Scientist: The target is the doublecortin domain of human oxygen-regulated protein 1: RSLVVFRNGDPKTRRAVLLSRRVTQSFEAFLQHLTEVMQRPVVKLYATDGRRVPSLQAVILSSGAVVAAGREPFKPGNYD

The starting binder is an antibody Fv: VH: QVQLQESGPGLVKPSETLSLTCTVSGFSSSNLTIHWVRQAPGKGLEWLGVIDPDGDTEYNTPFTSRLTISVDTSKNQFSLKLSSVTAADTAVYYCARDFVTGRLHWGQGTLVTVSS VL: EIVLTQSPDFQSVTPKEKVTITCRASQSVSKFLHWYQQKPDQSPKLLIKHTSKLVSGIPSRFSGSGSGTDFTLTINSLEAEDAATYYCQQDYSSPLTFGQGTKLEIK

Here is the predicted structure of the unmutated complex.
């Protein structure tokens, strides 16, 4: 199972991330993994329409795409 | 076009609480990430903490027991409270808008002097 | 915490000369290193974001380079108005940290 991760404010920067049990042991562990993958701090996740994705359960139930952000506001864009 | 203006008492006595406000114009405070940074006279810049649009905060480790950062969206104002101040807390205090991932656009700053 | 060390602390410079300021990080910050200019009695102003991206409205004589742990701010053909203190800042890891500053003065 994989998740497409976009960089907030930059829809052209995307990464495919495998949802393994190792990186999904906690939401905090997952955000740390995304920080390494995206090579920038990831503190918050959003759906492509800007709704908060506040937990691993919300990631798993998602459409398979999230927008990774630090503490800056969500920036609308064409996250396809 | 976003403007930030710090205001505060100028002088605070030791052991009391320093209280500052940052008034925002040009944008709603509910859509801003605001950092607080200070600069002691003749010294460098020291990051204090941040509040994001969800109201979540993070504080620099030396300040976690004394610092509170908050927002009042009805007044379009951010606040900083620093308790138990000493002369070491004398500085110019800035609020700064985070444009994307920690790149800052700063207010004018306000000097706070801690003295008897 | 990531310590940023600038060099030099102070430099007296003749107008029209090229000036180079360095910033070394204690661990990699990737490209998440920014440069600010602070003139006396003013707040810092962002010059360069993400190592090398010039902010709109900043003169093209300013440029930045580097990656990882070693970064450089360059001012080609210094002008009198460039007399200021310059800071590097990283936002790769919390807490945000700044270099100690480099003060440039005009001879």
């Amino acid at each position: 199972r994989s998740l497409v991760v976009f960089r907030n404010g930059d829809p052209k920067t995307r990464r495919a991330v495998l949802l393994s049990r190792r990186v999904t042991q906690s939401f905090e562990a997952f955000l740390q993994h995304l920080t390494e993958v995206m090579q920038r701090p990831v503190v918050k996740l959003y759906a492509t329409d800007g709704r908060r994705v506040p937990s691993l359960q919300a990631v798993i139930l998602s459409s398979g795409a999230v927008v990774a952000a630090g503490r800056e506001p969500f920036k609308p864009g064409n996250y396809d | 076009q976003v403007q930030l203006q710090e205001s505060g008492p100028g002088l605070v006595k030791p052991s009391e609480t320093l209280s500052l406000t940052c008034t925002v114009s040009g944008f709603s405070s509910s859509n801003l990430t605001i950092h607080w940074v200070r600069q002691a006279p003749g010294k460098g810049l020291e990051w204090l903490g941040v509040i994001d649009p969800d109201g979540d905060t993070e504080y620099n480790t030396p300040f976690t027991s004394r610092l509170t950062i908050s927002v009042d969206t009805s007044k379009n104002q951010f606040s900083l409270k620093l308790s138990s101040v000493t002369a070491a807390d004398t500085a110019v205090y800035y609020c700064a808008r985070d444009f994307v991932t920690g790149r800052l656009h700063w207010g004018q700053g306000t000097l706070v002097t801690v003295s008897s | 915490e990531i310590v940023l060390t600038q060099s030099p602390d102070f430099q007296s410079v003749t107008p029209k000369e090229k000036v180079t300021i360095t910033c070394r990080a204690s661990q990699s910050v990737s490209k998440f290193l920014h440069w600010y200019q602070q003139k006396p009695d003013q707040s810092p102003k962002l010059l360069i974001k993400h190592t090398s991206k010039l902010v709109s409205g900043i003169p093209s004589r300013f440029s930045g380079s580097g990656s990882g742990t070693d970064f450089t701010l360059t001012i080609n053909s210094l002008e009198a108005e460039d007399a200021a203190t310059y800071y590097c800042q990283q936002d790769y890891s919390s807490p945000l940290t700044f270099g100690q500053g480099t003060k440039l003065e005009i001879k």

Where do they meet?

Colleague: The structures and outcomes here are a model's predictions, plausible but not verified by measurement. Numbering runs sequentially along each chain, not by an antibody scheme.

The site is basic and mostly loops. Acidic residues in heavy CDR2 form salt bridges with target Lys44, on a strand, and target Arg52 and Arg71. Heavy Pro53 rests against target Pro73, while light Phe32 and Tyr92 lie against target Gln39 and Arg40.

Scientist: Heavy Thr101, in CDR3, leans on target Arg40. True or false: changing threonine 101 to asparagine would cost some binding.

Colleague: Probably true; binding is predicted to drop, with some doubt. The model gives no reliable bound arrangement, so contacts can't explain it. The starting design remains the current lead.

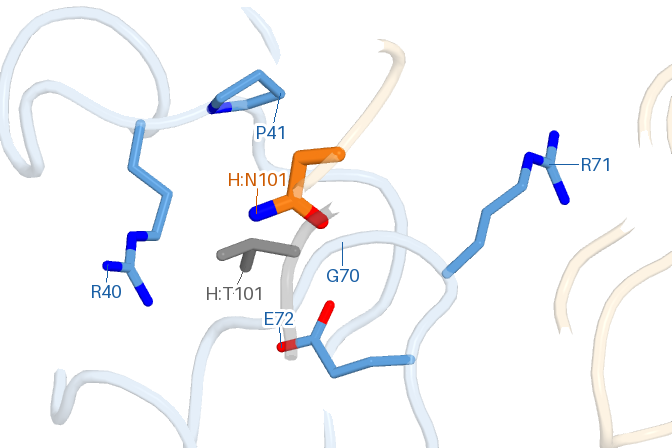
Heavy threonine 101 to asparagine, with the old side chain gray, the new one orange, and target Arg40, Pro41, Gly70, Arg71 and Glu72 blue. Throughout, dashed lines are the polar contacts of just the one model drawn; a bond that most other predictions lack is treated as absent in the text.

Scientist: Heavy Thr33, in CDR1, touches target Arg71 and hydrogen-bonds to its backbone. Is threonine 33 to isoleucine an upgrade?

Colleague: No, a predicted downgrade, and the binder's placement is uncertain. Isoleucine is larger and lacks the hydroxyl, so this spot may prefer a small polar side chain.

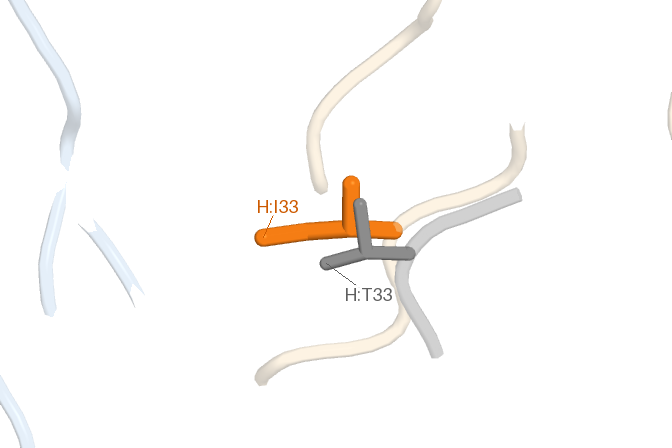
Heavy threonine 33 to isoleucine, with the old binder laid onto the new pose.

Scientist: Take three heavy edits together: glutamate 58 to leucine, threonine 101 to tyrosine and leucine 104 to aspartate. Heavy Glu58, in CDR2, pairs with target Arg71, heavy Thr101 touches target Arg40, and heavy Leu104, in CDR3, has no lasting target contact. Say what these do to the interaction.

Colleague: They loosen the modelled interaction, and no dependable pose emerges. Removing a salt bridge or putting a charge in place of a hydrophobic residue could hurt, but this design can't separate the causes.

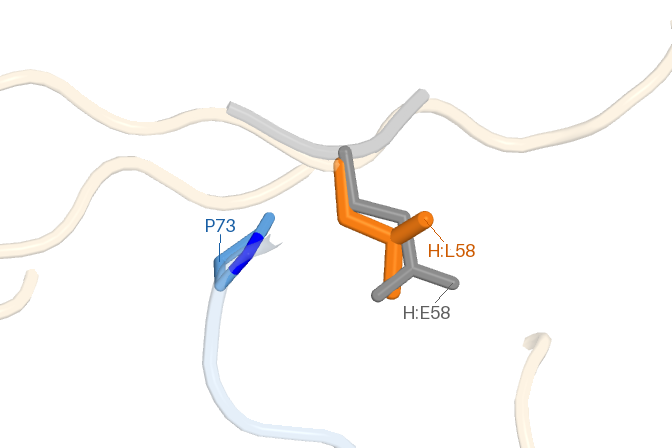
Heavy glutamate 58 to leucine, with target Pro73 and the old binder overlaid on the new pose.

Scientist: Back to heavy Thr101, beside target Arg40. Rate threonine 101 to lysine for binding.

Colleague: Neutral, most likely; the prediction is about level with the current lead, which stays. A positive charge near arginine might seem costly, but without a trustworthy pose I can't say where the lysine goes.

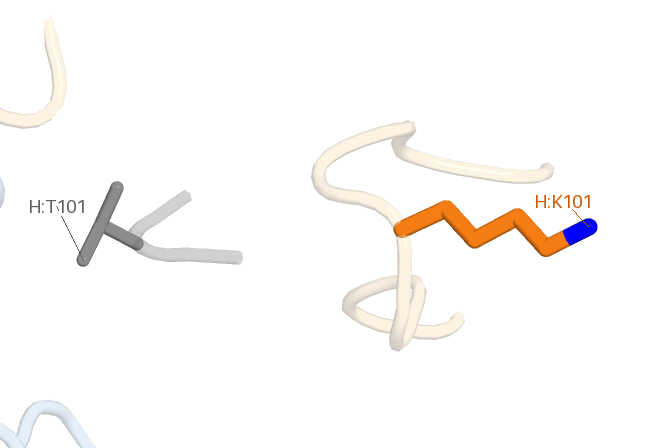
Heavy threonine 101 to lysine, with the old binder superimposed on the new pose.

Scientist: Heavy Val100, in CDR3, only grazes target Arg40 and Glu72. Could you say whether valine 100 to tyrosine is favourable?

Colleague: Yes, favourable, with a large predicted gain. The tyrosine lies against target Arg71, Glu72 and Pro73, so its broad ring probably covers loop surface that valine can't reach. Elsewhere, hydrogen bonds appear from heavy Asp54 to target Tyr46 and from light Ser30 to target Gln39, while heavy Thr101 leaves target Arg40. This design becomes the current lead.

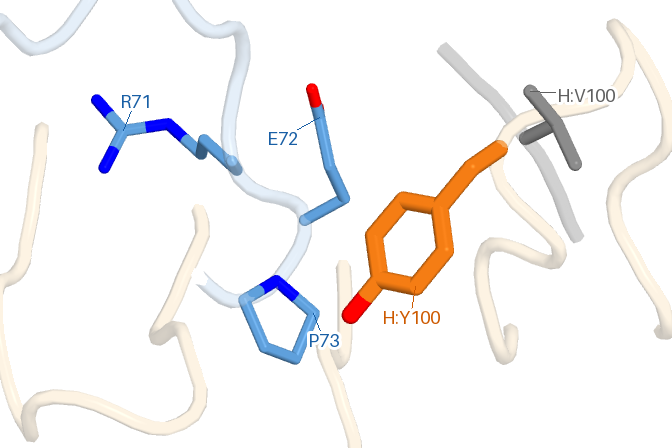
Heavy valine 100 to tyrosine, with target Arg71, Glu72 and Pro73 and the old binder overlaid on the new pose.

Scientist: Heavy Thr101 now has no consistent target contact. True or false: threonine 101 to tyrosine would cost some binding.

Colleague: False; predicted binding is retained at about the same level. The ring meets target Arg40, Pro41 and Glu72, with hydrogen bonds to target Glu72 and the Gly70 backbone. However, heavy Thr33 and Asp52 stop packing against target Arg71, and heavy Asp54 loses its bond to target Tyr46. Gains and losses may cancel, and the edit isn't kept.

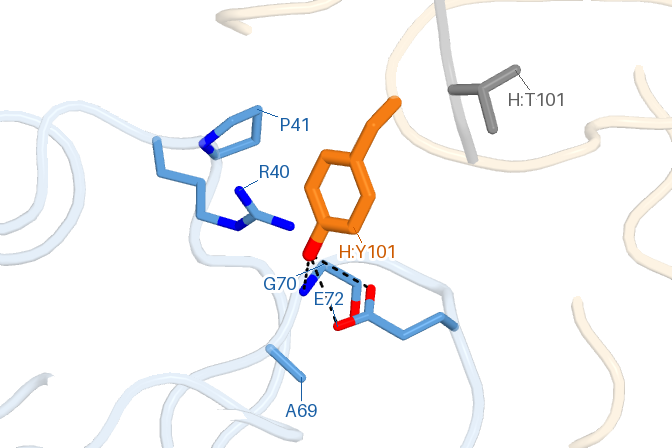
Heavy threonine 101 to tyrosine, with target Arg40, Pro41, Ala69, Gly70 and Glu72.

Scientist: In the current lead, light Tyr92, in CDR3, rests on Thr35 in a target helix. Is tyrosine 92 to phenylalanine an upgrade?

Colleague: No, more of a sidegrade in the model. Phenylalanine touches target Thr35, Gln39 and Arg40, suggesting that the ring does the work and the hydroxyl is dispensable. Tyrosine stays.

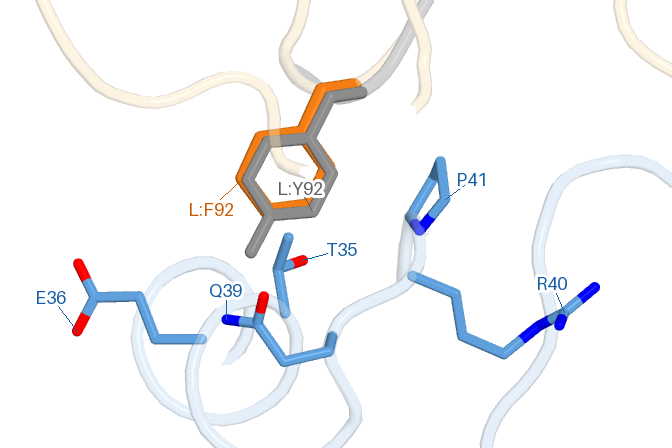
Light tyrosine 92 to phenylalanine, with target Thr35, Glu36, Gln39, Arg40 and Pro41.

Scientist: Now combine heavy aspartate 52 to tryptophan, heavy tyrosine 100 to tryptophan and light tyrosine 92 to aspartate. Heavy Asp52 forms salt bridges with target Lys44 and Arg71, heavy Tyr100 covers target Arg71 through Pro73, and light Tyr92 touches target Thr35. Say what happens to the interaction.

Colleague: It is predicted to loosen greatly, with no convincing bound pose. The design removes a charge partner, adds bulk and trades a ring for an acid. Any of these could contribute, and none is carried forward.

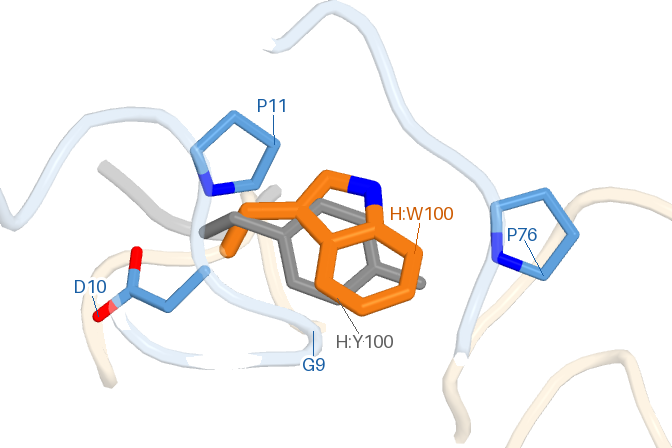
Heavy tyrosine 100 to tryptophan, with target Gly9, Asp10, Pro11 and Pro76 and the old binder overlaid on the new pose.

Scientist: With light Tyr92 still against target Thr35, rate tyrosine 92 to histidine.

Colleague: Harmful, most likely; computed binding is weaker. Histidine keeps the contact with target Thr35 and adds a hydrogen bond to target Glu36. Perhaps its smaller, more polar ring costs more to take out of water than that bond repays.

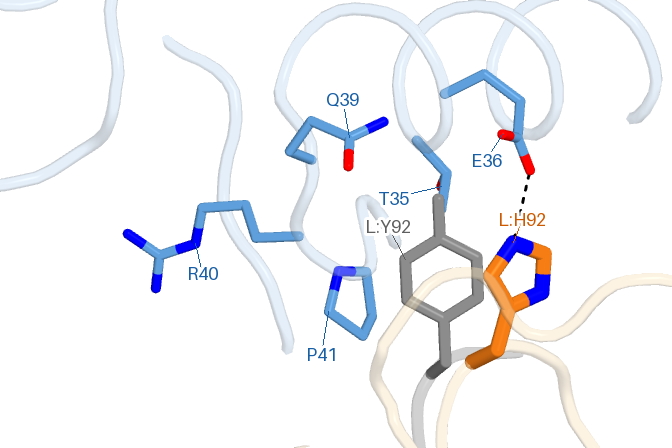
Light tyrosine 92 to histidine, with target Thr35, Glu36, Gln39, Arg40 and Pro41.

Scientist: Heavy Asp56, in CDR2, pairs with target Lys44 and Arg52 in the current lead. Could you say whether aspartate 56 to glutamine is favourable?

Colleague: No, strongly unfavourable in the prediction, and the binder can't be placed reliably. Glutamine is longer and uncharged, so losing the salt bridges is the likely cause.

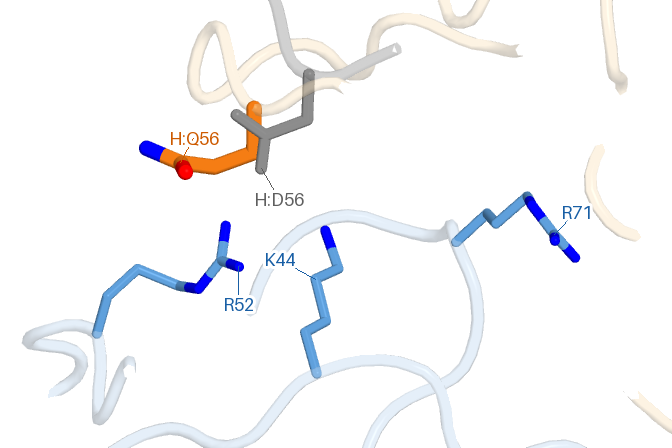
Heavy aspartate 56 to glutamine, with target Lys44, Arg52 and Arg71.

Scientist: In the same loop, heavy Asp52 bridges target Lys44 and Arg71 and also presses against that arginine. True or false: aspartate 52 to glutamine would cost some binding.

Colleague: True, much of the predicted binding is lost. The new contacts are uncertain, but a short acid seems to suit the space between those positive side chains. That also fits the design with tryptophan here.

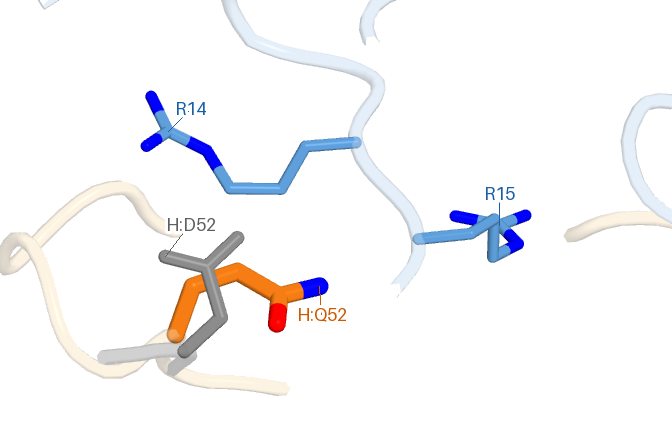
Heavy aspartate 52 to glutamine, with target Arg14 and Arg15 and the old binder overlaid on the new pose.

Scientist: Return to light Tyr92 and its contact with target Thr35. Is tyrosine 92 to tryptophan an upgrade?

Colleague: Yes, a slight predicted upgrade, and it joins the current lead. Tryptophan spans target Thr35, Gln39 and Arg40. Phenylalanine reaches the same residues without a gain, so the small advantage may come from the larger ring surface.

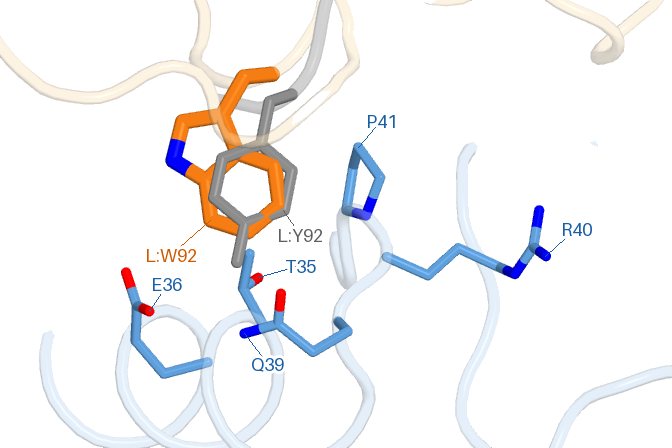
Light tyrosine 92 to tryptophan, with target Thr35, Glu36, Gln39, Arg40 and Pro41.

Scientist: On the heavy chain, combine serine 29 to alanine, threonine 33 to isoleucine and threonine 101 to tyrosine. Heavy Ser29, in CDR1, and heavy Thr101 have no persistent target contacts, while heavy Thr33 touches target Arg71 and bonds to its backbone. Rate that combination.

Colleague: Harmful, most likely, going by the prediction. Heavy Ala29 makes no lasting contact, and heavy Ile33 touches target Arg71 without the hydrogen bond. Heavy Tyr101 meets target Arg40, Pro41 and Gly70, bonding to target Glu72 and the Gly70 backbone. Meanwhile, heavy Pro53 leaves target Pro73, heavy Asp54 loses its bond to target Tyr46, and heavy Asp56 stops packing against target Lys44. Isoleucine is a reasonable suspect, since it hurts alone in the starting design, but it isn't isolated here.

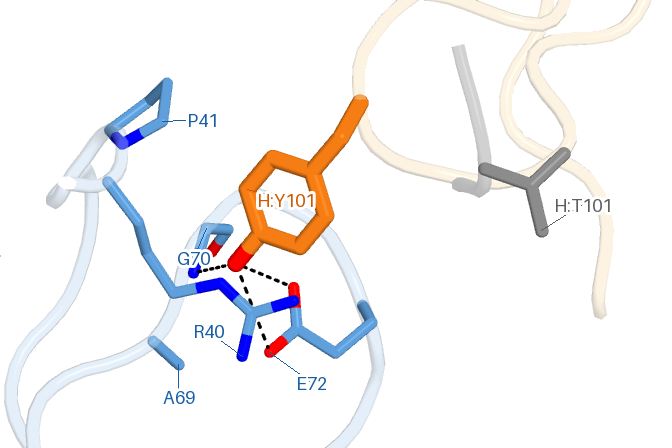
Heavy threonine 101 to tyrosine, with target Arg40, Pro41, Ala69, Gly70 and Glu72 and the old binder overlaid on the new pose.

Scientist: Consider heavy glutamate 58 to leucine, heavy threonine 101 to tyrosine and light serine 30 to asparagine. Heavy Glu58 pairs with target Arg71, heavy Thr101 has no stable partner, and light Ser30, in CDR1, just brushes target Gln39. Could you say whether these are favourable together?

Colleague: Yes, favourable in the prediction, and all three enter the current lead. Heavy Tyr101 lies against target Arg40, Pro41 and Glu72, again bonding to target Glu72 and the Gly70 backbone. Light Asn30 hydrogen-bonds to target Gln39. Heavy Leu58 hardly reaches target Arg71, but light Ser94 now bonds to that arginine, and heavy Asp52 gains packing against target Lys44.

Heavy Thr33 and Asp54 lose their hydrogen bonds to target Arg71 and Tyr46 respectively, and heavy Asp56 loses packing against target Lys44. The new contacts presumably outweigh these losses, though no single edit can take the credit.

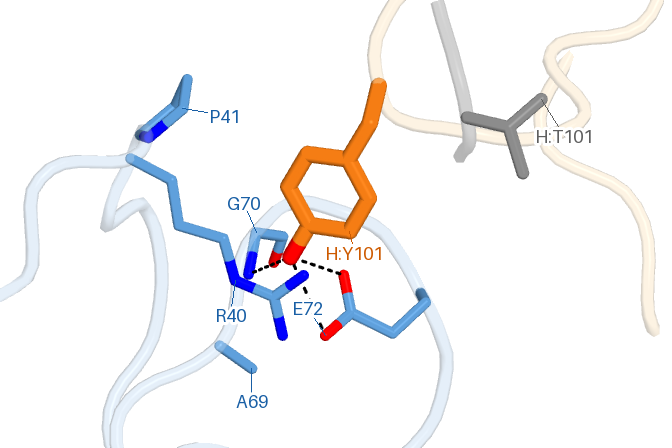
Heavy threonine 101 to tyrosine, with target Arg40, Pro41, Ala69, Gly70 and Glu72.

Scientist: Heavy Asp54, in CDR2, forms salt bridges with target Lys44 and Arg52. True or false: aspartate 54 to glutamate would cost some binding.

Colleague: True, predicted binding falls. Glutamate keeps the salt bridges, and it both touches and hydrogen-bonds to target Tyr46. Heavy Thr33 and Tyr101 gain bonds to the backbones of target Arg71 and Pro41 respectively, and heavy Leu58 settles against target Arg71. But heavy Thr33 and Asp52 lose packing against that arginine, and heavy Asp52 also against target Lys44. The longer acid may disturb its neighbours' fit, though the contacts don't settle it. Aspartate stays.

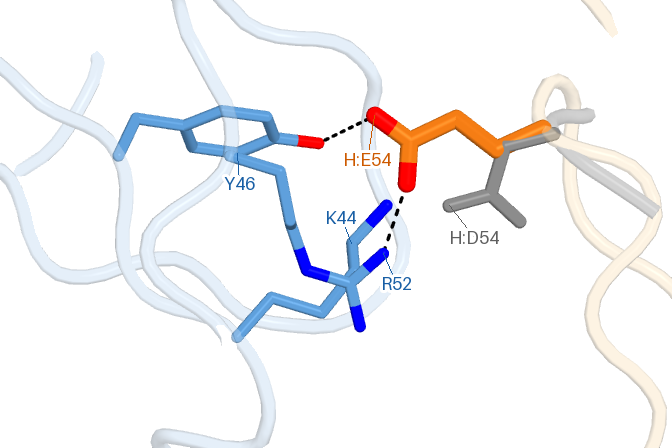
Heavy aspartate 54 to glutamate, with target Lys44, Tyr46 and Arg52.

Scientist: Which design is best overall?

Colleague: The one carrying heavy Leu58, Tyr100 and Tyr101 with light Asn30 and Trp92. It is predicted to bind far better than the start, with moderate confidence in its interface: VH: QVQLQESGPGLVKPSETLSLTCTVSGFSSSNLTIHWVRQAPGKGLEWLGVIDPDGDTLYNTPFTSRLTISVDTSKNQFSLKLSSVTAADTAVYYCARDFYYGRLHWGQGTLVTVSS VL: EIVLTQSPDFQSVTPKEKVTITCRASQSVNKFLHWYQQKPDQSPKLLIKHTSKLVSGIPSRFSGSGSGTDFTLTINSLEAEDAATYYCQQDWSSPLTFGQGTKLEIK

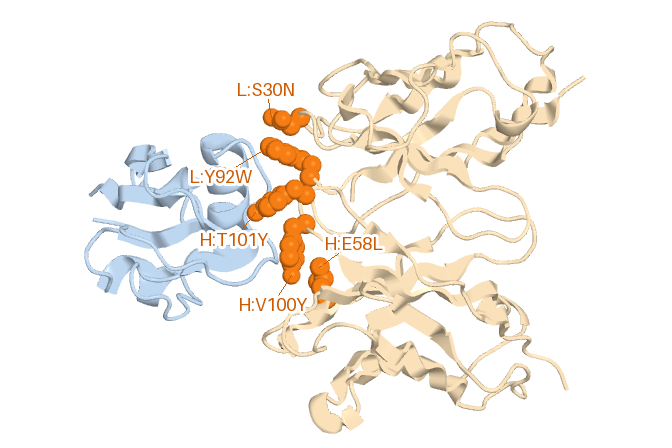
The whole final complex, with the target pale blue, the binder pale orange and the side chains that differ from the start as orange spheres.

Scientist: So what does this target want from a binder?

Colleague: The predictions favour short acids at heavy 52, 54 and 56, facing target Lys44, Arg52 and Arg71. They also favour aromatic surface. Tyrosine at heavy 100, over target Arg71 through Pro73, gives the clearest single gain. Light 92 suits a large, mostly nonpolar ring near target Thr35, Gln39 and Arg40, with tryptophan slightly ahead. Heavy Tyr101 is neutral alone, and appears in an improved design only alongside heavy Leu58 and light Asn30.

The predictions argue against glutamine in place of the acids at heavy 52 or 56, a longer acid at heavy 54, isoleucine for the small polar threonine at heavy 33, and histidine at light 92. An added hydrogen bond doesn't by itself mean better predicted binding, so weigh each new contact against what its neighbours lose.